# Side-chain substitutions in a minibinder against a BON domain-containing protein

The binder covered a largely helical surface of a BON domain-containing protein from Burkholderiales, where exposed hydrophobic side chains lay among charged and polar ones. The second and third helices of the 66-residue minibinder faced this surface. All structures and binding effects described here were predicted by computation, and none was measured.

Target sequence: MKHAAPVLALLCAVAAPHAASAQDAAAPLKQNWFDDPFFRVSAGLPGCPEPEGPFYTAEERRIQIHSRLERGTSCWLAGKCSDSNAYRYDKPLAPKVRAALEAVPGLRRGSVWVMVQRRWVYLQGCVPSPALARQLERAARALPDVEAVVPDLMVGARGKPPYPVAGR

Starting binder sequence: MSLSYKEKQKLKKEVISLFVDYDVSPEEAEDLKSIFEKLFSQAKADNPERALKIVKATLKDWEELR

Predicted structure:
Amino acid sequence: MKHAAPVLALLCAVAAPHAASAQDAAAPLKQNWFDDPFFRVSAGLPGCPEPEGPFYTAEERRIQIHSRLERGTSCWLAGKCSDSNAYRYDKPLAPKVRAALEAVPGLRRGSVWVMVQRRWVYLQGCVPSPALARQLERAARALPDVEAVVPDLMVGARGKPPYPVAGR
Amino acid sequence: MSLSYKEKQKLKKEVISLFVDYDVSPEEAEDLKSIFEKLFSQAKADNPERALKIVKATLKDWEELR
């Protein structure tokens, strides 16, 4: 007498959460999509971690376009630049920055990289003393075409650097 | 100082025409509108001629980057 037919429409799609971890797959290739100047000026401190620099994945590139339009226009809006894209000044500025830093006594005792973006100079790497960091900052800041200097320099080559490191 | 409502409507019509000319997708249009509003605020753009100048320069620069 009577089979109980429970209509249990079990829509149990237990979808395992998609793994969003990039650590389990090969990292996407990073490129200098915008050709921002990035170069090393000294190599005197062994073990100083190399900065990541202006290298992005294709996904990150889309986000960077938004940021570049916002940041790059600021100089033109202020009436200080004739070009609406301040990143266009960086290529001719880069060799002037290199020359200014190379004139600083003691540069060769550090391991220093330079990045130039929209007339901002990023000093990254390692120095043997705070005094050299201040001298490098002053030398870059003295250039008339430099709007700002970001001194992301670590004293010594040990510890966590104040800049993003190249690699995964 | 921001643009009036009427000035914004006139600017919107001109921006839509430029988006057609640059083949701007709906997703790209949302990104660009956000950028324009930030730039107008930063520039204190208070007339449609200045606002349109900012739009045209930004679209030219955006096209080179995309």

The hydrophobic part of the site included target Ile65, Leu69, Trp76 and Leu77, with target Arg62, Glu70 and Arg88 among the charges around it. Each mutant was made from, and compared with, the best design up to that point, called the parent sequence.

1. W62L, in the binder's third helix, was predicted to be deleterious. Like the tryptophan, leucine rested against target Leu69. Elsewhere, binder Ile35 gained contact with target Glu70, and binder Gln42 lost its close fit against target Ser74. The smaller, non-aromatic side chain may have filled this hydrophobic spot less well.

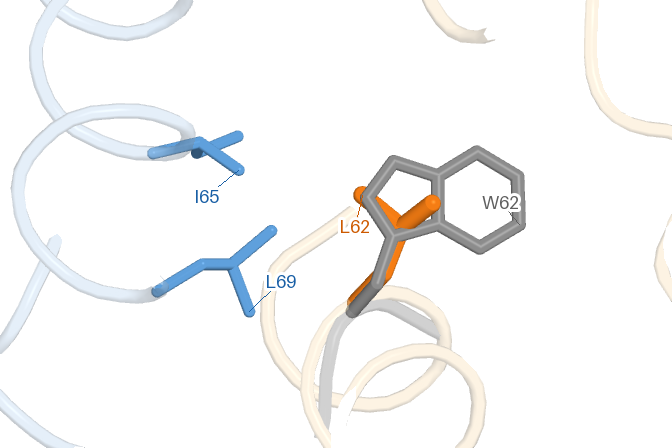
Binder substitution W62L beside target Ile65 and Leu69, with the old side chain in gray, the new one in orange and target residues in blue, as in all the close-ups. These views use one predicted model apiece and draw its polar contacts as dashes; the text follows the consensus of the predictions, so the two can differ.

2. K53R and W62F, both in the third helix, together weakened the modelled interaction. Binder Lys53 had lain against target Trp76, which arginine only grazed, whereas Phe62 kept the contact with target Leu69 and added target Ile65. The binder shifted, and its Gln42 no longer fitted closely against target Ser74. Poorer coverage of the tryptophan was a possible cause, but the substitutions were not separated.

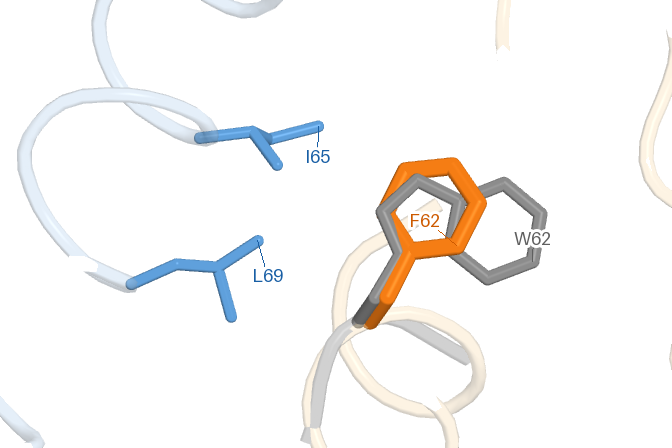
W62F near target Ile65 and Leu69, with the old binder superimposed on the new pose.

3. With I35V in the second helix and W62F in the third, predicted affinity rose. Binder Val35 retained the isoleucine's contacts with target His66 and Leu69 and also met target Glu70. Binder Phe62 reached target Ile65 as well as Leu69. Two slightly smaller hydrophobic residues may have settled more closely against the target helix, although neither could be credited individually. This mutant became the parent sequence.

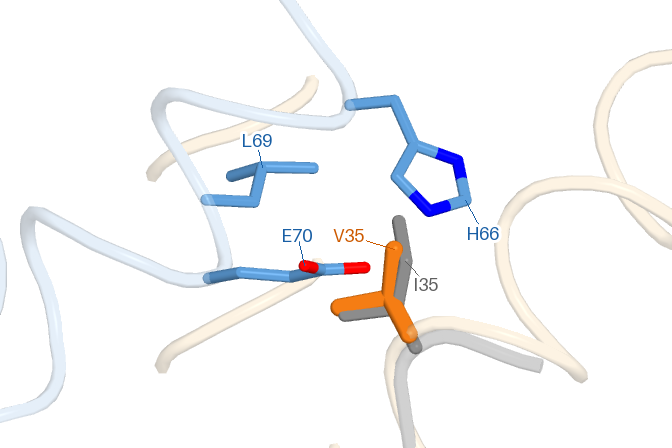
I35V with target His66, Leu69 and Glu70.

4. The mutant carrying R66Q, at the binder's C-terminus, came out behind in the prediction. Arg66 had formed a backbone hydrogen bond with target Arg61, which glutamine merely brushed. Binder Glu27 also lost its salt bridge to target Arg62, and binder Leu39 its contact with target Leu77. With changes so widely spread, no single contact could be identified as the cause.

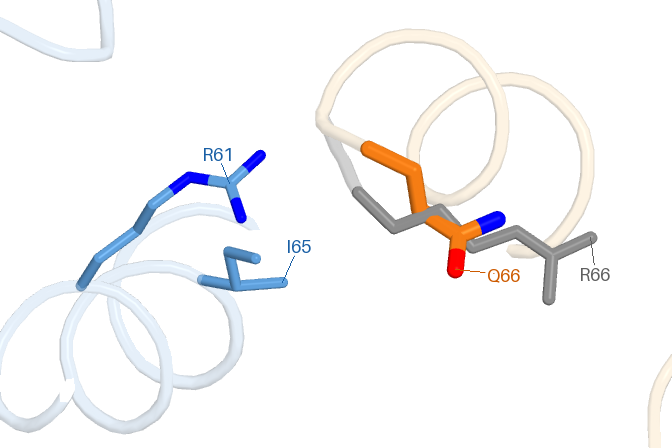
R66Q near target Arg61 and Ile65.

5. Q42E, in the second helix, was predicted to be beneficial. Like glutamine, glutamate hydrogen-bonded to target Ser74 and lay against both that serine and target Leu77. The unchanged contacts did not explain the gain, although a carboxylate may accept a hydrogen bond from a hydroxyl more strongly than an amide does. The substitution was carried forward.

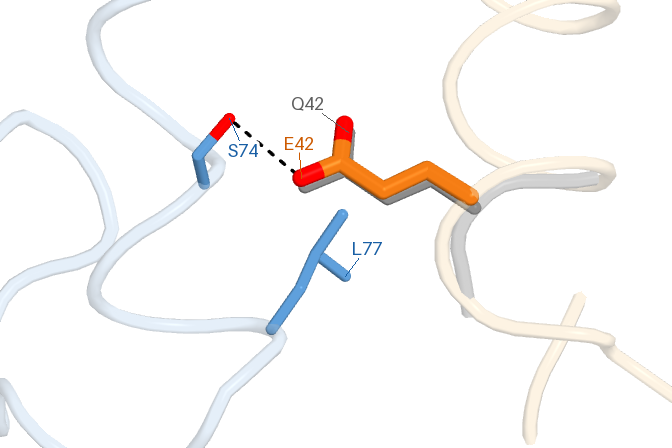
Q42E with target Ser74 and Leu77.

6. Predicted affinity fell with D31E, in the second helix. Both acids formed a salt bridge with target Arg62, but the binder sat differently with glutamate. The extra methylene group may have made the bridge harder to maintain in the original position.

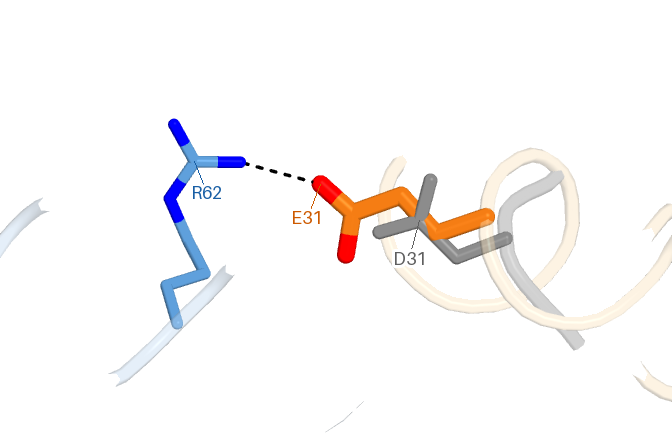
D31E and target Arg62, with the old binder superimposed on the new pose.

7. P26E in the second helix, combined with K53R in the third, made the modelled interaction weaker. Neither proline nor glutamate at binder position 26 had a lasting contact with the target, and Arg53 again made only glancing contact with target Trp76. Binder Ser34 gained a hydrogen bond to target His66, while binder Val35 lost contact with target Leu69. Both K53R mutants had now fallen behind, suggesting that arginine suited this spot poorly, though it was never tested alone.

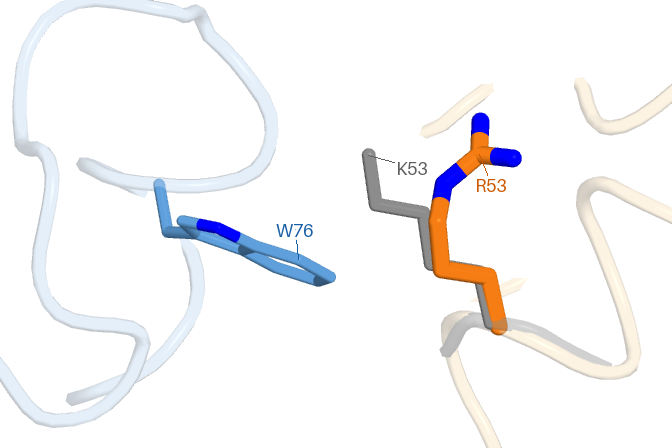
K53R beside target Trp76.

8. E42M and K53F, in the second and third helices respectively, decreased predicted affinity. Methionine stayed against target Ser74 and Leu77 but lacked the glutamate's hydrogen bond to the serine. Phenylalanine, like lysine, lay against target Trp76. The missing hydrogen bond was a plausible cause, but a contribution from K53F could not be excluded.

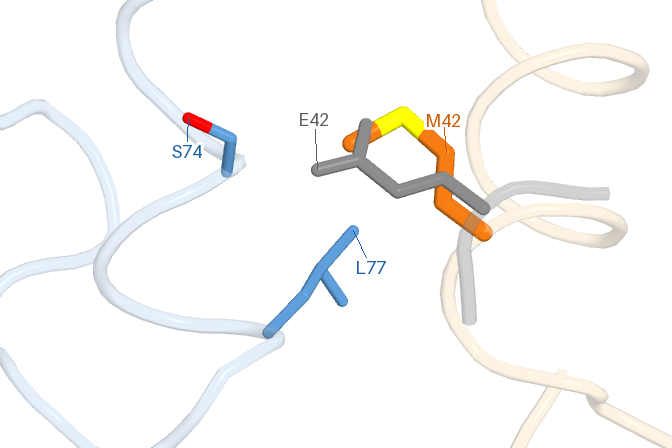
E42M with target Ser74 and Leu77.

9. K38S, in the second helix, was deleterious in the prediction. Binder Lys38 had both touched target Glu70 and formed a salt bridge with it, whereas the short, uncharged serine kept only the touch. The lost bridge was the visible difference, although that did not establish it as the cause.

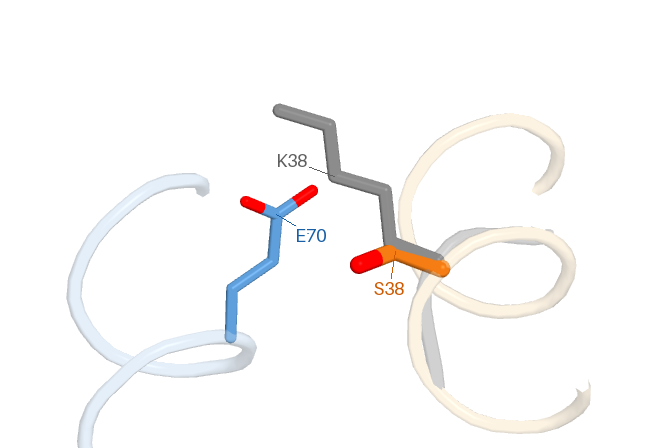
K38S beside target Glu70.

10. With L39Y, in the second helix, predicted affinity fell sharply. Binder Leu39 had nestled against target Thr73 and Leu77, but the mutant could not be placed reliably on the target, so its contacts were unknown. A long, rigid ring with a polar tip probably did not fit the space that leucine had occupied.

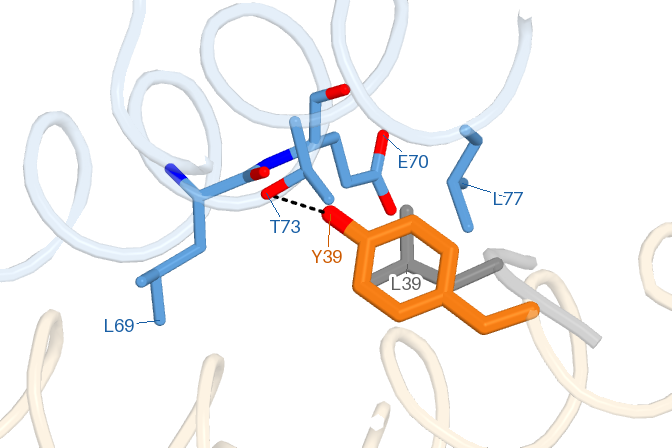
L39Y with target Leu69, Glu70, Thr73 and Leu77.

11. The mutant with D61Y and E64F, both in the third helix, came out far behind in the prediction. Binder Asp61 had hydrogen-bonded to target Ser84, despite lying near the like charge of target Asp83, and both Asp61 and Glu64 had formed salt bridges with target Arg88. No trustworthy binding arrangement emerged for the mutant. Removing both acids, or adding two bulky rings, may have disrupted this end of the interface.

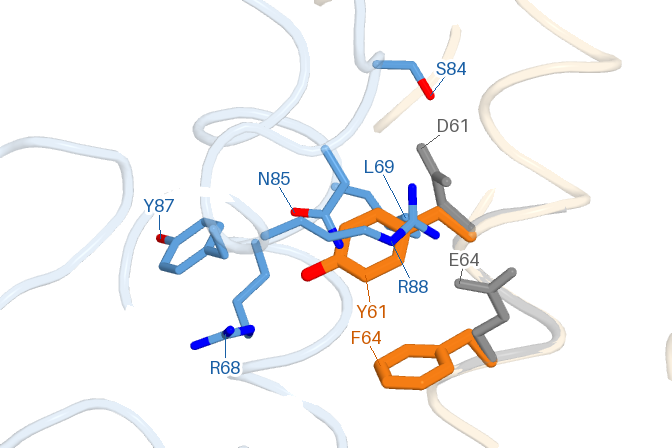
D61Y and E64F laid onto the earlier design's pose, with target Arg68, Leu69, Ser84, Asn85, Tyr87 and Arg88.

12. E42A, in the second helix, weakened the modelled interaction. Alanine made no persistent contact with the target, giving up the glutamate's hydrogen bond to target Ser74 and its contact with target Leu77. Taken with Q42E and E42M, this suggested that the position favored both reach and a hydrogen-bonding tip.

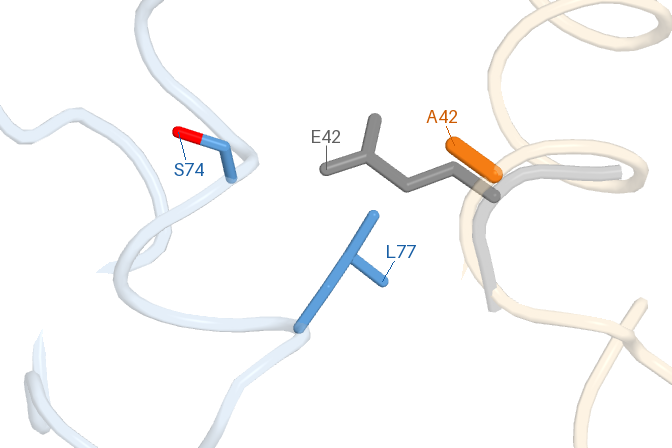
E42A near target Ser74 and Leu77.

13. E27N and K38E, both in the second helix, were together predicted to be neutral, and the parent sequence was retained. Asparagine only skimmed target Arg62, with which binder Glu27 had formed a salt bridge. Binder Glu38 still touched target Glu70, but without the lysine's bridge. The contacts did not explain why these losses were tolerated, and the result cautioned against attributing the K38S effect to charge alone.

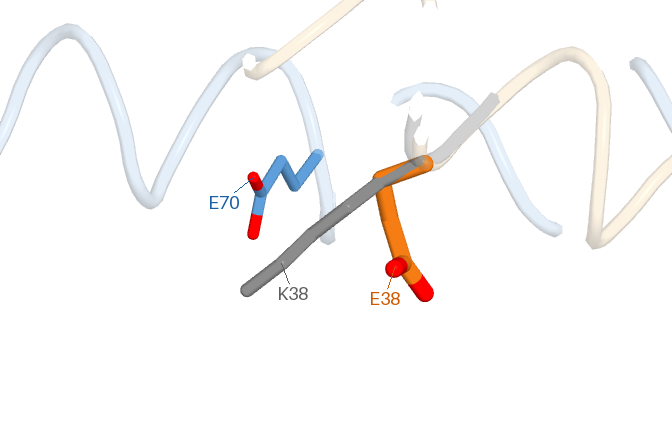
K38E beside target Glu70.

14. Predicted affinity decreased with R66K, at the binder's C-terminus. In the current parent sequence, Arg66 made only marginal contact with target Arg61 and Ile65, and lysine did the same. Charge and contacts were both preserved, leaving the decrease unexplained.

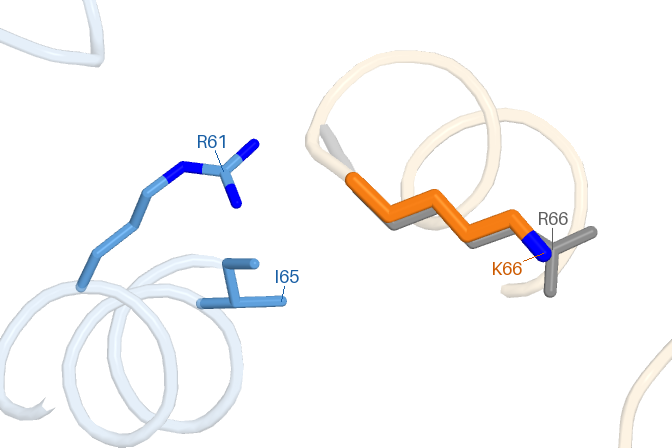
R66K near target Arg61 and Ile65.

15. K53V in the third helix, together with the C-terminal R66Q, was predicted to be strongly deleterious. Valine kept the lysine's contact with target Trp76, and glutamine formed a backbone hydrogen bond to target Arg61, which arginine had only brushed. These contacts did not account for so large a loss. R66Q alone had been unfavorable in an earlier parent sequence, and valine, which is short and a weak helix former, may have added to the cost.

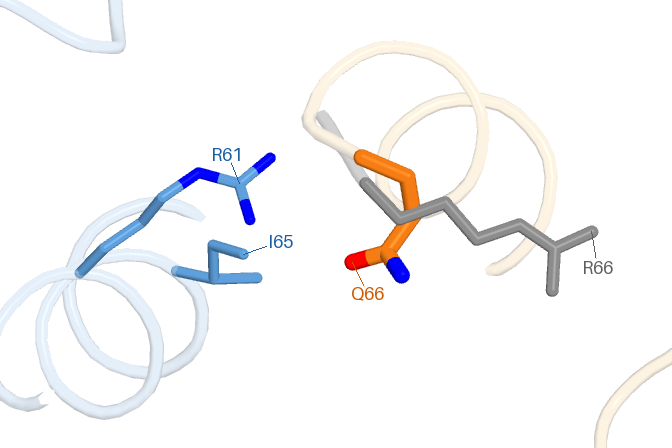
R66Q near target Arg61 and Ile65, with the old binder superimposed on the new pose.

16. The modelled interaction became weaker with E27K, in the second helix. The salt bridge to target Arg62 gave way to two positive charges in close proximity. The binder moved, and its Ser34 gained a hydrogen bond to target His66. Since the mutant containing neutral Asn27 had been tolerated, repulsion seemed a likelier cause than loss of the bridge alone.

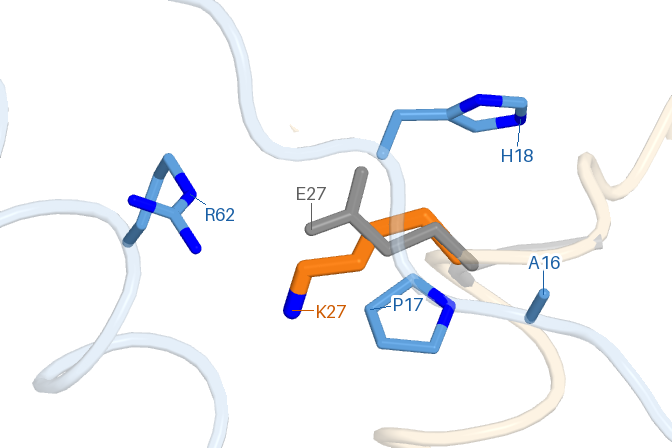
E27K with target Ala16, Pro17, His18 and Arg62, with the old binder superimposed on the new pose.

17. With K38S in the second helix and E64W in the third, the mutant came out ahead in the prediction. Binder Ser38 again touched target Glu70 without a salt bridge. Trp64 traded the glutamate's bridge to target Arg88 for broad contact with target Asn85, Tyr87 and Arg88, whose flat groups suit an indole ring. Binder Asp61 also reached target Asn85, and binder Leu65 met target Arg68 while losing its backbone hydrogen bond to target Arg61. Binder Leu39 lost contact with target Leu77, and binder Lys60 approached the like-charged target Arg88. Because K38S alone had been deleterious in the same parent sequence, E64W was the likely source of the gain. Both substitutions were kept.

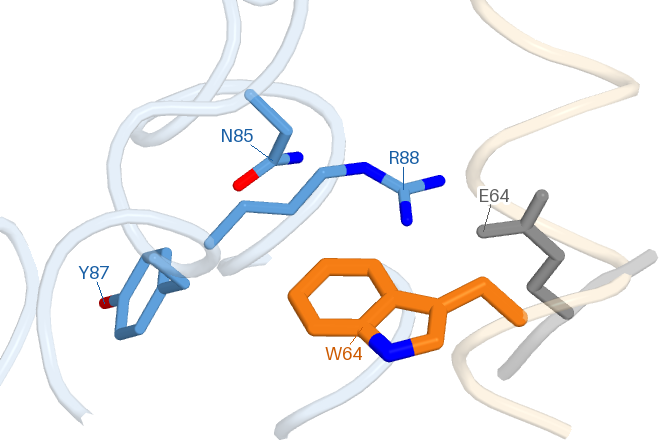
E64W with target Asn85, Tyr87 and Arg88.

Mutant 17 was the best design overall, carrying I35V, K38S, Q42E, W62F and E64W. Its interface was modelled with confidence, and its predicted affinity was far above that of the starting binder.

Final binder sequence: MSLSYKEKQKLKKEVISLFVDYDVSPEEAEDLKSVFESLFSEAKADNPERALKIVKATLKDFEWLR

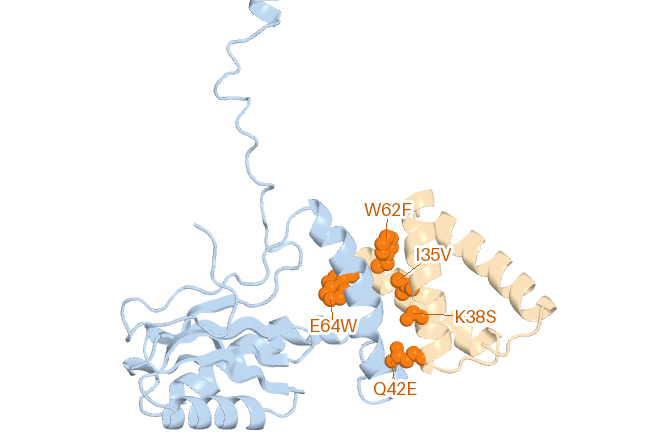
The final complex, with the target in pale blue, the binder in pale orange and the side chains that differ from the start as orange spheres.

Overall, the predictions favored moderately sized hydrophobic side chains along the target helix. Binder Val35 and Phe62, adopted as a pair, covered target Leu69 together with binder Thr58 and Leu65, and Leu65 also reached target Phe34, Ile65 and Arg68. Binder Leu39 met target Thr73, Ala43 and Ile54 met target Leu77, and Lys53 and Ala57 covered target Trp76. A large aromatic residue appeared to suit binder position 64, against target Asn85, Tyr87 and Arg88.

Around this core, the predictions favored acids: a short one at binder position 31 for target Arg62, and glutamate at 42 for target Ser74. Binder Asp61 remained paired with target Ser84 and Arg88, although it was never replaced alone. The salt bridges from binder positions 27 and 38 appeared dispensable in some combinations.

Within the binder, the predictions argued against tyrosine at 39, leucine at 62, alanine at 42, a longer acid at 31, lysine at 27, glutamine or lysine in place of Arg66, and aromatic replacement of Asp61 and Glu64 together. Every mutant that replaced Lys53 also fell behind, though each carried a second substitution.